Scientist: How does a small protein grip a surface where hydrophobic patches lie among charged side chains? That is the problem posed by this site on methylated-DNA--[protein]-cysteine S-methyltransferase, from an unclassified Marinobacterium.

The target is: MSHLELIALPKAHLQNQGSQLDILTGDIRTEFGVARSAWFNDRLLFLGFYEGDEVCGWDDLSKRFANANWYISNEKAVELFGSFCHQPKPSAWVIGTEFQKEVWQAVCQIPEGDTVSYSQLALNIKNPKAVRAVGSALSANNIAYWVPCHRAVRSDGSLGGYRWGLPLKARMLTAESTARRSFQK

The starting minibinder, of 67 residues, is: MSYFLLFGKDKKYYEKFFEDQIKLLQKLIKNAKDGKNKEDERILTEAYYDAIKEYEEFLEEEKEEKQ

Co-folded model of the target and the binder:
Amino acid sequence: MSHLELIALPKAHLQNQGSQLDILTGDIRTEFGVARSAWFNDRLLFLGFYEGDEVCGWDDLSKRFANANWYISNEKAVELFGSFCHQPKPSAWVIGTEFQKEVWQAVCQIPEGDTVSYSQLALNIKNPKAVRAVGSALSANNIAYWVPCHRAVRSDGSLGGYRWGLPLKARMLTAESTARRSFQK
Amino acid sequence: MSYFLLFGKDKKYYEKFFEDQIKLLQKLIKNAKDGKNKEDERILTEAYYDAIKEYEEFLEEEKEEKQ
Repeated sequence: MSHLELIALPKAHLQNQGSQLDILTGDIRTEFGVARSAWFNDRLLFLGFYEGDEVCGWDDLSKRFANANWYISNEKAVELFGSFCHQPKPSAWVIGTEFQKEVWQAVCQIPEGDTVSYSQLALNIKNPKAVRAVGSALSANNIAYWVPCHRAVRSDGSLGGYRWGLPLKARMLTAESTARRSFQK
Repeated sequence: MSYFLLFGKDKKYYEKFFEDQIKLLQKLIKNAKDGKNKEDERILTEAYYDAIKEYEEFLEEEKEEKQ
């Protein structure tokens, strides 16, 4: 898999708080913890990790699609993830400003095992003065791991922030470093 | 209850994943202590206990599958 394709959710689907949408939600267990997912037309709409009993970003998503037809099935979510992980070109829905989408697309280019600074991401989208705005866009990401906001760090190498918690960010970065460096060293 | 493990790996991969991650986190905690980096020490310690919790849940899932 080279890169996750980010597909803008058409504005028509946001009308009336999503009244025309069938959204599947389900929890999956991963090596990083339990994650909640949401799916529309079998395409990933949300993936976020639990911190205690809550999943950051879920309340905003729920309110945005309050009138959608929600279906709950952990079993179907596991099935959809199986297909997602084995697709040669997996894709996810994104909802956001043009700036946010630019940031998310840029972060998707960071290879596993690498990090870039928020300042370098701002340079990469040709907006070098927008460092704080880059950080804000990353904190608004609804797609954990696959939009790899955990790979963005501060210029001094410190972690900065992460929507689902700095311990999880550390675990993801440590896992990615171990996989690459164990084979090389 | 069996859930899909993210990233499509087999169970031998996950046993090694957890053991390697816990070992590396222990080393990084020691490095943070030696360097007097309290913020890193706190974050890495929480990551270490989270990894242990997830490893314990993985092992419990293996027991359920044997039945």

Colleague: The structures and outcomes are all predictions, so experiments might show something different. Each mutant is compared with its parent, the best binder so far.

Scientist: What happens with glutamine 21 to valine and glutamate 54 to tryptophan?

Colleague: Gln21, in the binder's first helix, hydrogen-bonds to target Arg171, while Glu54, in its second, rests against target Gly33. The modelled interface holds level, and the parent stays. Val21 meets target Ala175, and Trp54 covers target Gly33 and Val34. New packing may offset the lost hydrogen bonds.

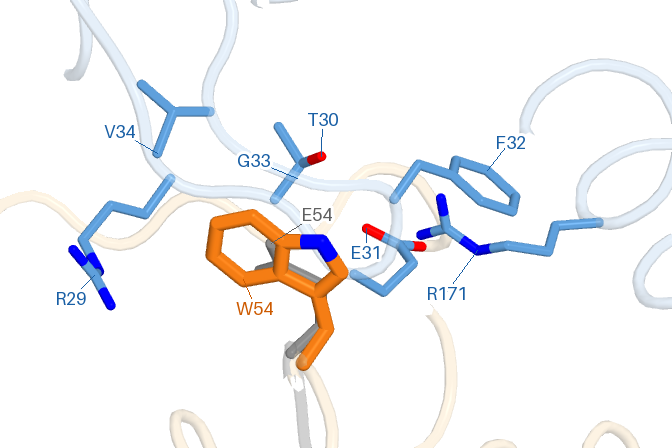
Glutamate 54 to tryptophan near target Gly33 and Val34, with the old side chain gray, the new one orange and target residues blue. These views use one predicted model apiece and draw its polar contacts as dashes; a bond that most other predictions lack is treated as absent in the text.

Scientist: And tyrosine 3 to alanine, phenylalanine 4 to isoleucine and alanine 51 to serine?

Colleague: On the binder's strand, Tyr3 touches target Arg29, Asn74 and Val78, and Phe4 lies against target Val78, Phe81, Gly82 and Cys85. Ala51, in the second helix, contacts target Arg171. There is little net change. Both strand positions largely let go, but new polar contacts may compensate: binder Ser51, Tyr13 and Glu61 engage target Arg171, Glu31 and Arg29, respectively.

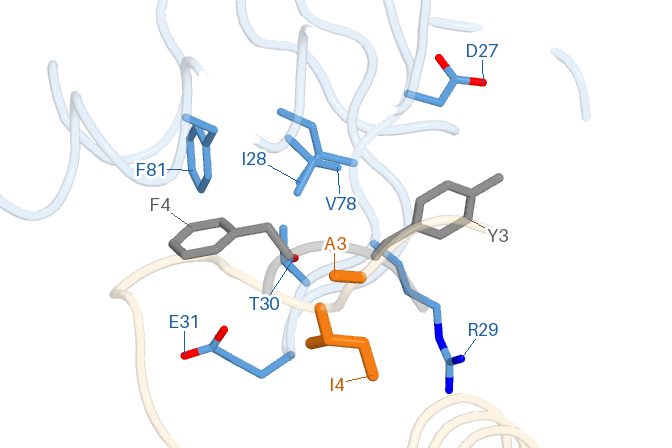
Phenylalanine 4 to isoleucine and tyrosine 3 to alanine, with target Arg29, Val78 and Phe81.

Scientist: What about leucine 6 to glycine, tyrosine 13 to aspartate and leucine 44 to aspartate?

Colleague: Leu6, in the binder's loop, contacts target Thr30 and Phe81. In its helices, Tyr13 has no lasting partner and Leu44 grazes target Ala170. The modelled interface deteriorates sharply, leaving no reliable placement. Glycine may loosen the loop, or the aspartates may destabilize the helices.

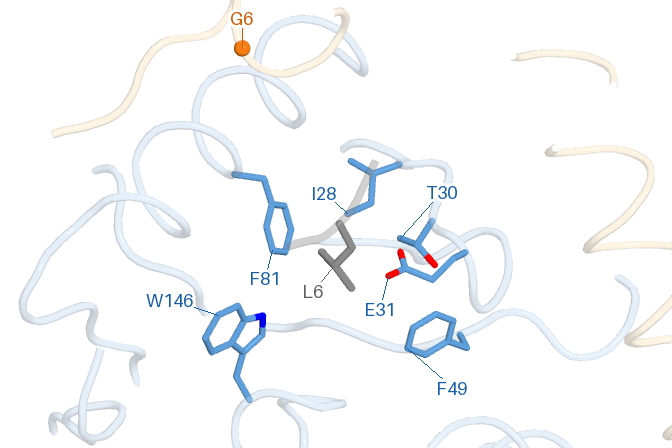
Leucine 6 to glycine, overlaid on the parent's pose, with target Thr30 and Phe81.

Scientist: Suppose we take phenylalanine 4 to serine and leucine 44 to arginine.

Colleague: Phe4 covers the patch around target Phe81, and Leu44 only brushes target Ala170. Here the modelled interface deteriorates greatly, and the binder's position becomes uncertain. Losing hydrophobic bulk could harm docking or folding, but neither substitution is isolated.

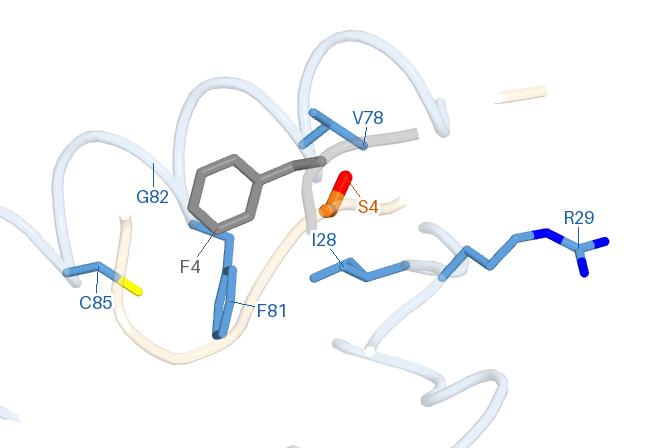
Phenylalanine 4 to serine, with target Val78, Phe81, Gly82 and Cys85.

Scientist: How do leucine 6 to tryptophan, phenylalanine 18 to methionine and leucine 28 to glutamine fare?

Colleague: Leu6 sits against target Thr30 and Phe81. In the first helix, Phe18 contacts target Glu31 and Leu28 skims target Thr174. The result is a large deterioration. Gln28 hydrogen-bonds to that threonine, but Trp6 finds no stable partner and Met18 scarcely reaches the target. Tryptophan may be too bulky for this loop position.

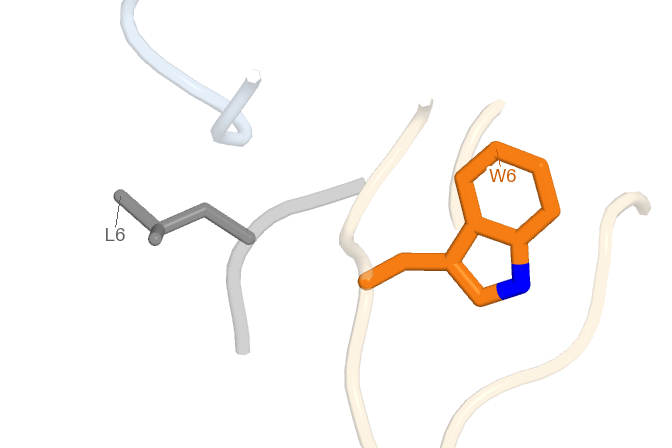
Leucine 6 to tryptophan, with the parent overlaid on the mutant's pose and no target residue near enough to draw.

Scientist: What of leucine 5 to tyrosine with aspartate 40 to methionine?

Colleague: Leu5, in the loop, grazes target Arg29, and Asp40, in the second helix, has no regular contact. The modelled interface improves, and this mutant becomes the parent. Tyr5 lies against target Glu31, and Met40 finds a hydrophobic partner in target Leu159. Backbone hydrogen bonds also form from binder Ser2 to target Arg29 and from binder Phe7 to target Glu31. Better seating of the strand and loop probably contributes, though either substitution could be responsible.

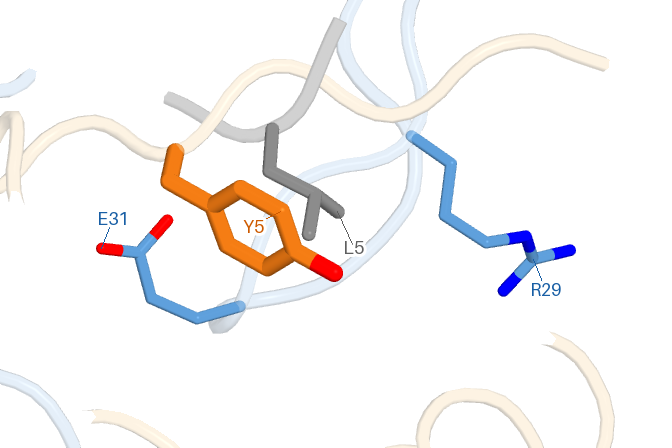
Leucine 5 to tyrosine, with target Arg29 and Glu31.

Scientist: What follows from phenylalanine 4 to serine, phenylalanine 17 to lysine and glutamine 21 to tyrosine?

Colleague: Phe4 covers the target's Phe81 patch and now pairs backbones with target Arg29. In the first helix, Phe17 touches target Glu31, Phe32 and Ala175, and Gln21 hydrogen-bonds to target Arg171 and Thr174. The modelled interface deteriorates severely, with no dependable pose. Removing both rings and the amide probably sacrifices too much at once.

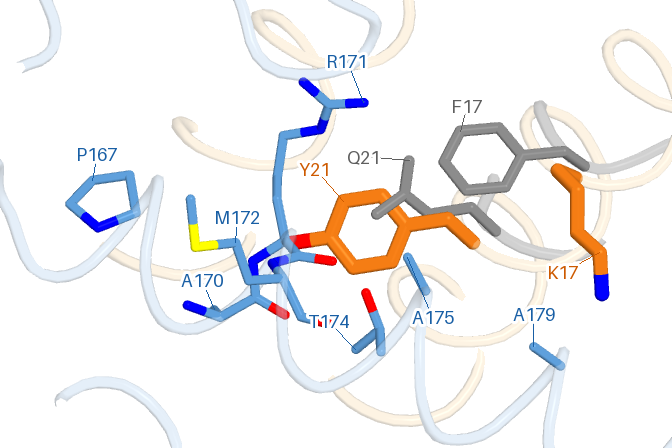
Glutamine 21 to tyrosine and phenylalanine 17 to lysine on the parent's pose, with target Arg171, Thr174 and Ala175.

Scientist: And phenylalanine 4 to histidine, leucine 6 to phenylalanine and aspartate 20 to methionine?

Colleague: Phe4 reaches target Ile28 and Cys85 within that patch. Leu6 touches target Thr30, Glu31, Phe32 and Tyr145, and Asp20, in the first helix, meets target Thr178. The modelled interface deteriorates. Phe6 adds contacts and Met20 keeps its partner, but the more polar His4 loses target Ile28 and Cys85, and binder Phe7 leaves target Ala175 and Glu176. A larger residue may gain contacts at its neighbour's expense.

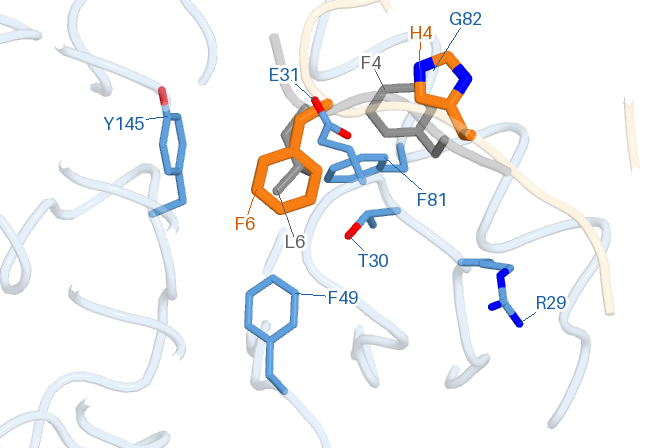
Leucine 6 to phenylalanine and phenylalanine 4 to histidine, with target Phe49, Phe81 and Tyr145.

Scientist: What about serine 2 to leucine with tyrosine 3 to aspartate?

Colleague: Both strand residues meet target Arg29, Ser2 through its backbone and Tyr3 by packing. The modelled interface deteriorates markedly. The binder adopts a different pose, in which neither new residue holds the target. Aspartate might seem a good partner for arginine, but it generally suits strands poorly, which may matter more.

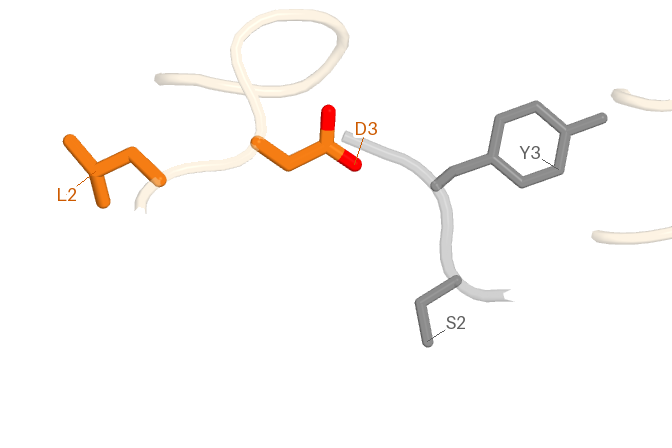
Tyrosine 3 to aspartate and serine 2 to leucine, with the parent overlaid on the mutant's pose and no target residue within drawing range.

Scientist: Consider phenylalanine 4 to tyrosine, leucine 6 to alanine and glutamate 46 to lysine.

Colleague: Phe4 occupies the target's Phe81 patch, Leu6 lines the target's Glu31 loop, and Glu46, in the second helix, touches target Pro167. The outcome is about even, so the parent stays. The pose shifts: Tyr4 moves to target Asn74, Glu75 and Val78, Ala6 takes over target Ile28 and Phe81, and Lys46 keeps the proline contact. This rearrangement seems to balance the losses.

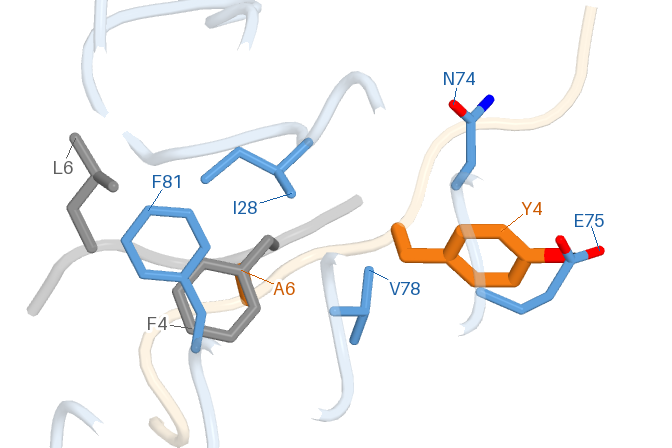
Phenylalanine 4 to tyrosine and leucine 6 to alanine near target Val78 and Phe81, with the parent overlaid on the mutant's pose.

Scientist: How about tyrosine 5 to phenylalanine, lysine 16 to asparagine and leucine 25 to alanine?

Colleague: Tyr5 rests on target Glu31. In the first helix, Lys16 has no consistent partner and Leu25 brushes target Thr174. With these substitutions the modelled interface deteriorates. Phe5 keeps the glutamate contact and Ala25 loses only a marginal one, so the contacts do not explain the decline.

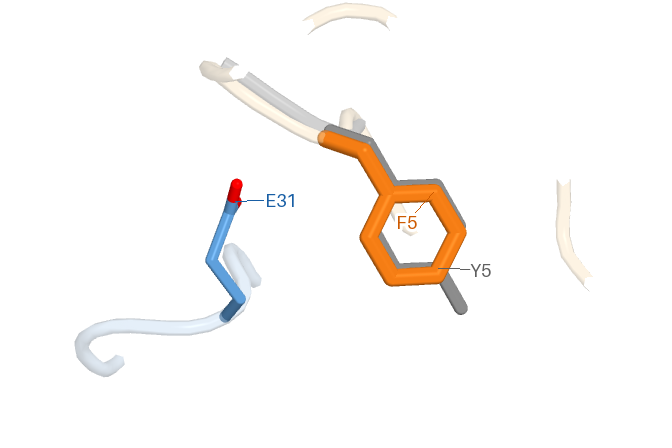
Tyrosine 5 to phenylalanine, beside target Glu31.

Scientist: And tyrosine 3 to phenylalanine, leucine 24 to lysine and glutamate 54 to tyrosine?

Colleague: Tyr3 lies along target Arg29, with which binder Glu54 forms a salt bridge. Leu24, in the first helix, touches target Thr174 and Thr178. The modelled interface fares about the same. Phe3 retains the arginine, Lys24 retains target Thr174, and Tyr54 covers target Phe32 and Gly33, perhaps making up for the salt bridge.

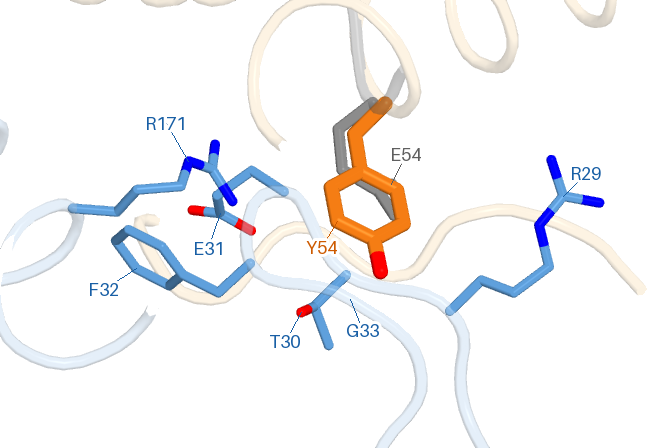
Glutamate 54 to tyrosine, with target Arg29, Phe32 and Gly33.

Scientist: What do phenylalanine 4 to tyrosine and phenylalanine 17 to tyrosine do?

Colleague: Phe4 sits on the target's Phe81 patch, and Phe17 against target Glu31, Phe32 and Ala175. The modelled interface deteriorates steeply. Tyr4 loses target Ile28 and Cys85, and Tyr17 loses target Phe32. Burying a hydroxyl can be costly. Since Tyr4 is tolerated alongside Ala6 in a shifted pose, either Tyr17 or the combination may be at fault.

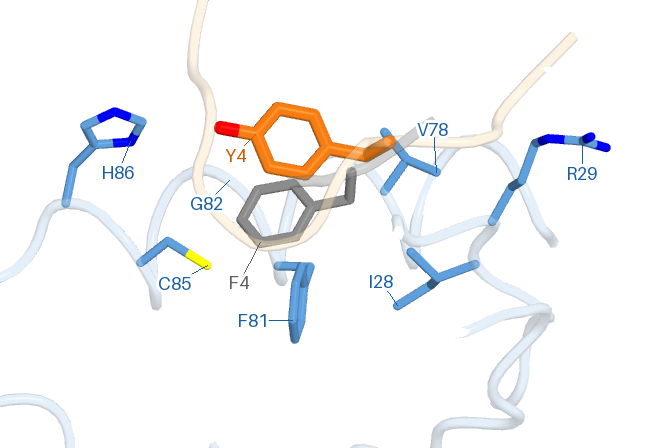
Phenylalanine 4 to tyrosine, with target Val78, Phe81 and Gly82.

Scientist: What about phenylalanine 7 to tyrosine with alanine 51 to aspartate?

Colleague: Phe7, in the loop, nestles among target Phe32, Tyr145, Ala175 and Glu176, while Ala51 touches target Arg171. The modelled interface deteriorates. Of those packing partners, Tyr7 keeps only Phe32. Asp51 forms a salt bridge with the arginine, but binder Gln21 rearranges its hydrogen bonds. The charge pair apparently cannot repay the lost packing.

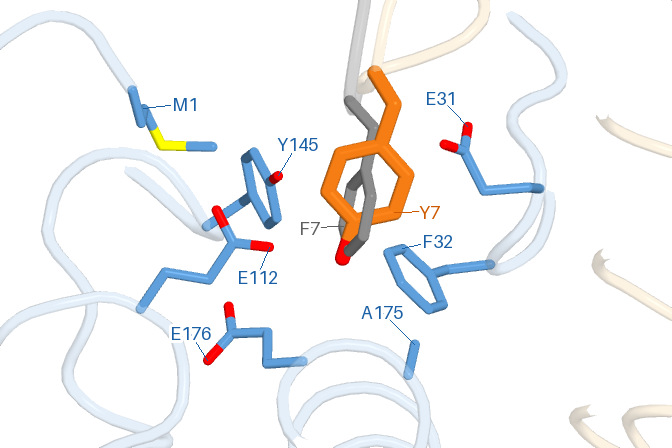
Phenylalanine 7 to tyrosine, with target Phe32, Tyr145, Ala175 and Glu176.

Scientist: And serine 2 to leucine, leucine 28 to lysine and alanine 51 to serine?

Colleague: Ser2 pairs backbones with target Arg29, Leu28 grazes target Thr174, and Ala51 meets target Arg171. The modelled interface improves, and these substitutions are kept. Leu2 preserves the pairing and reaches target Asn74, Glu75 and Val78. Lys28 settles against the threonine and Ser51 hydrogen-bonds to target Arg171, although binder Gln21 loses some hydrogen bonding. The added packing plausibly helps, but no substitution earns sole credit. This also suggests that Asp3 is the liability in the earlier Leu2 mutant.

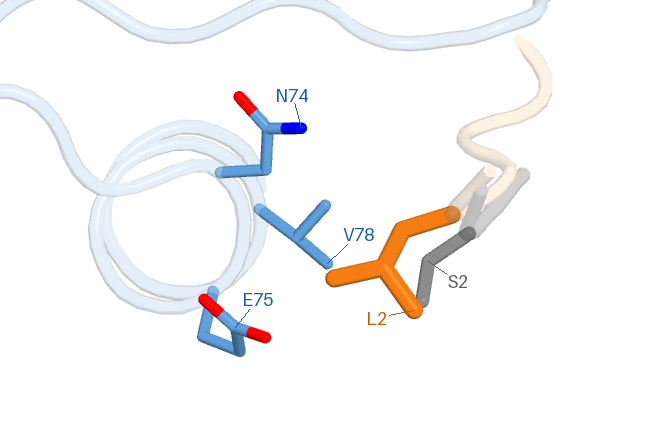
Serine 2 to leucine, with target Asn74, Glu75 and Val78.

Scientist: Which design is best overall?

Colleague: This last one, which carries Leu2, Tyr5, Lys28, Met40 and Ser51. Its interface is confidently predicted and greatly improved over the start.

Its sequence is: MLYFYLFGKDKKYYEKFFEDQIKLLQKKIKNAKDGKNKEMERILTEAYYDSIKEYEEFLEEEKEEKQ

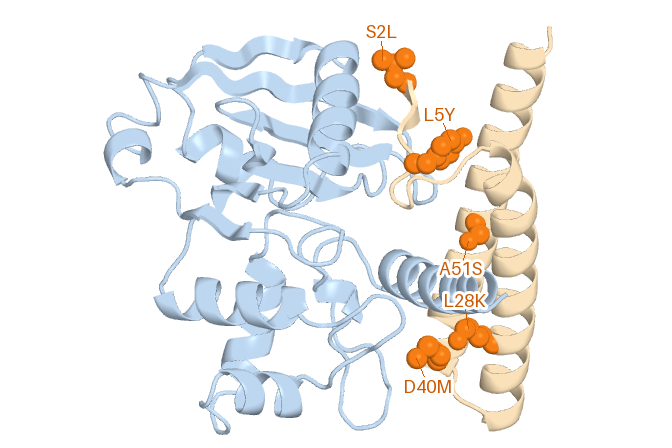
The whole final complex, with the target pale blue, the binder pale orange and side chains that differ from the start as orange spheres.

Scientist: So what does this target want from a binder?

Colleague: The predictions favor a strand that pairs with the backbone of target Arg29, placing leucine at binder position 2 against target Val78 and phenylalanine at 4 against target Phe81. Around target Glu31 and Phe32, they favor hydrophobic side chains: binder Leu6, Phe7 and Phe17. From the helices, Met40 reaches target Leu159, Lys28 lies on target Thr174, and the neutral, polar Gln21 and Ser51 hydrogen-bond to target Arg171. Binder position 54 accepts glutamate or an aromatic ring.

Because the substitutions come in groups, the warnings are tentative. In the binder, the predictions disfavor aspartate at 3, serine or histidine at 4, glycine or bulky rings at 6, added hydroxyls at 7 and 17, and charge at 44.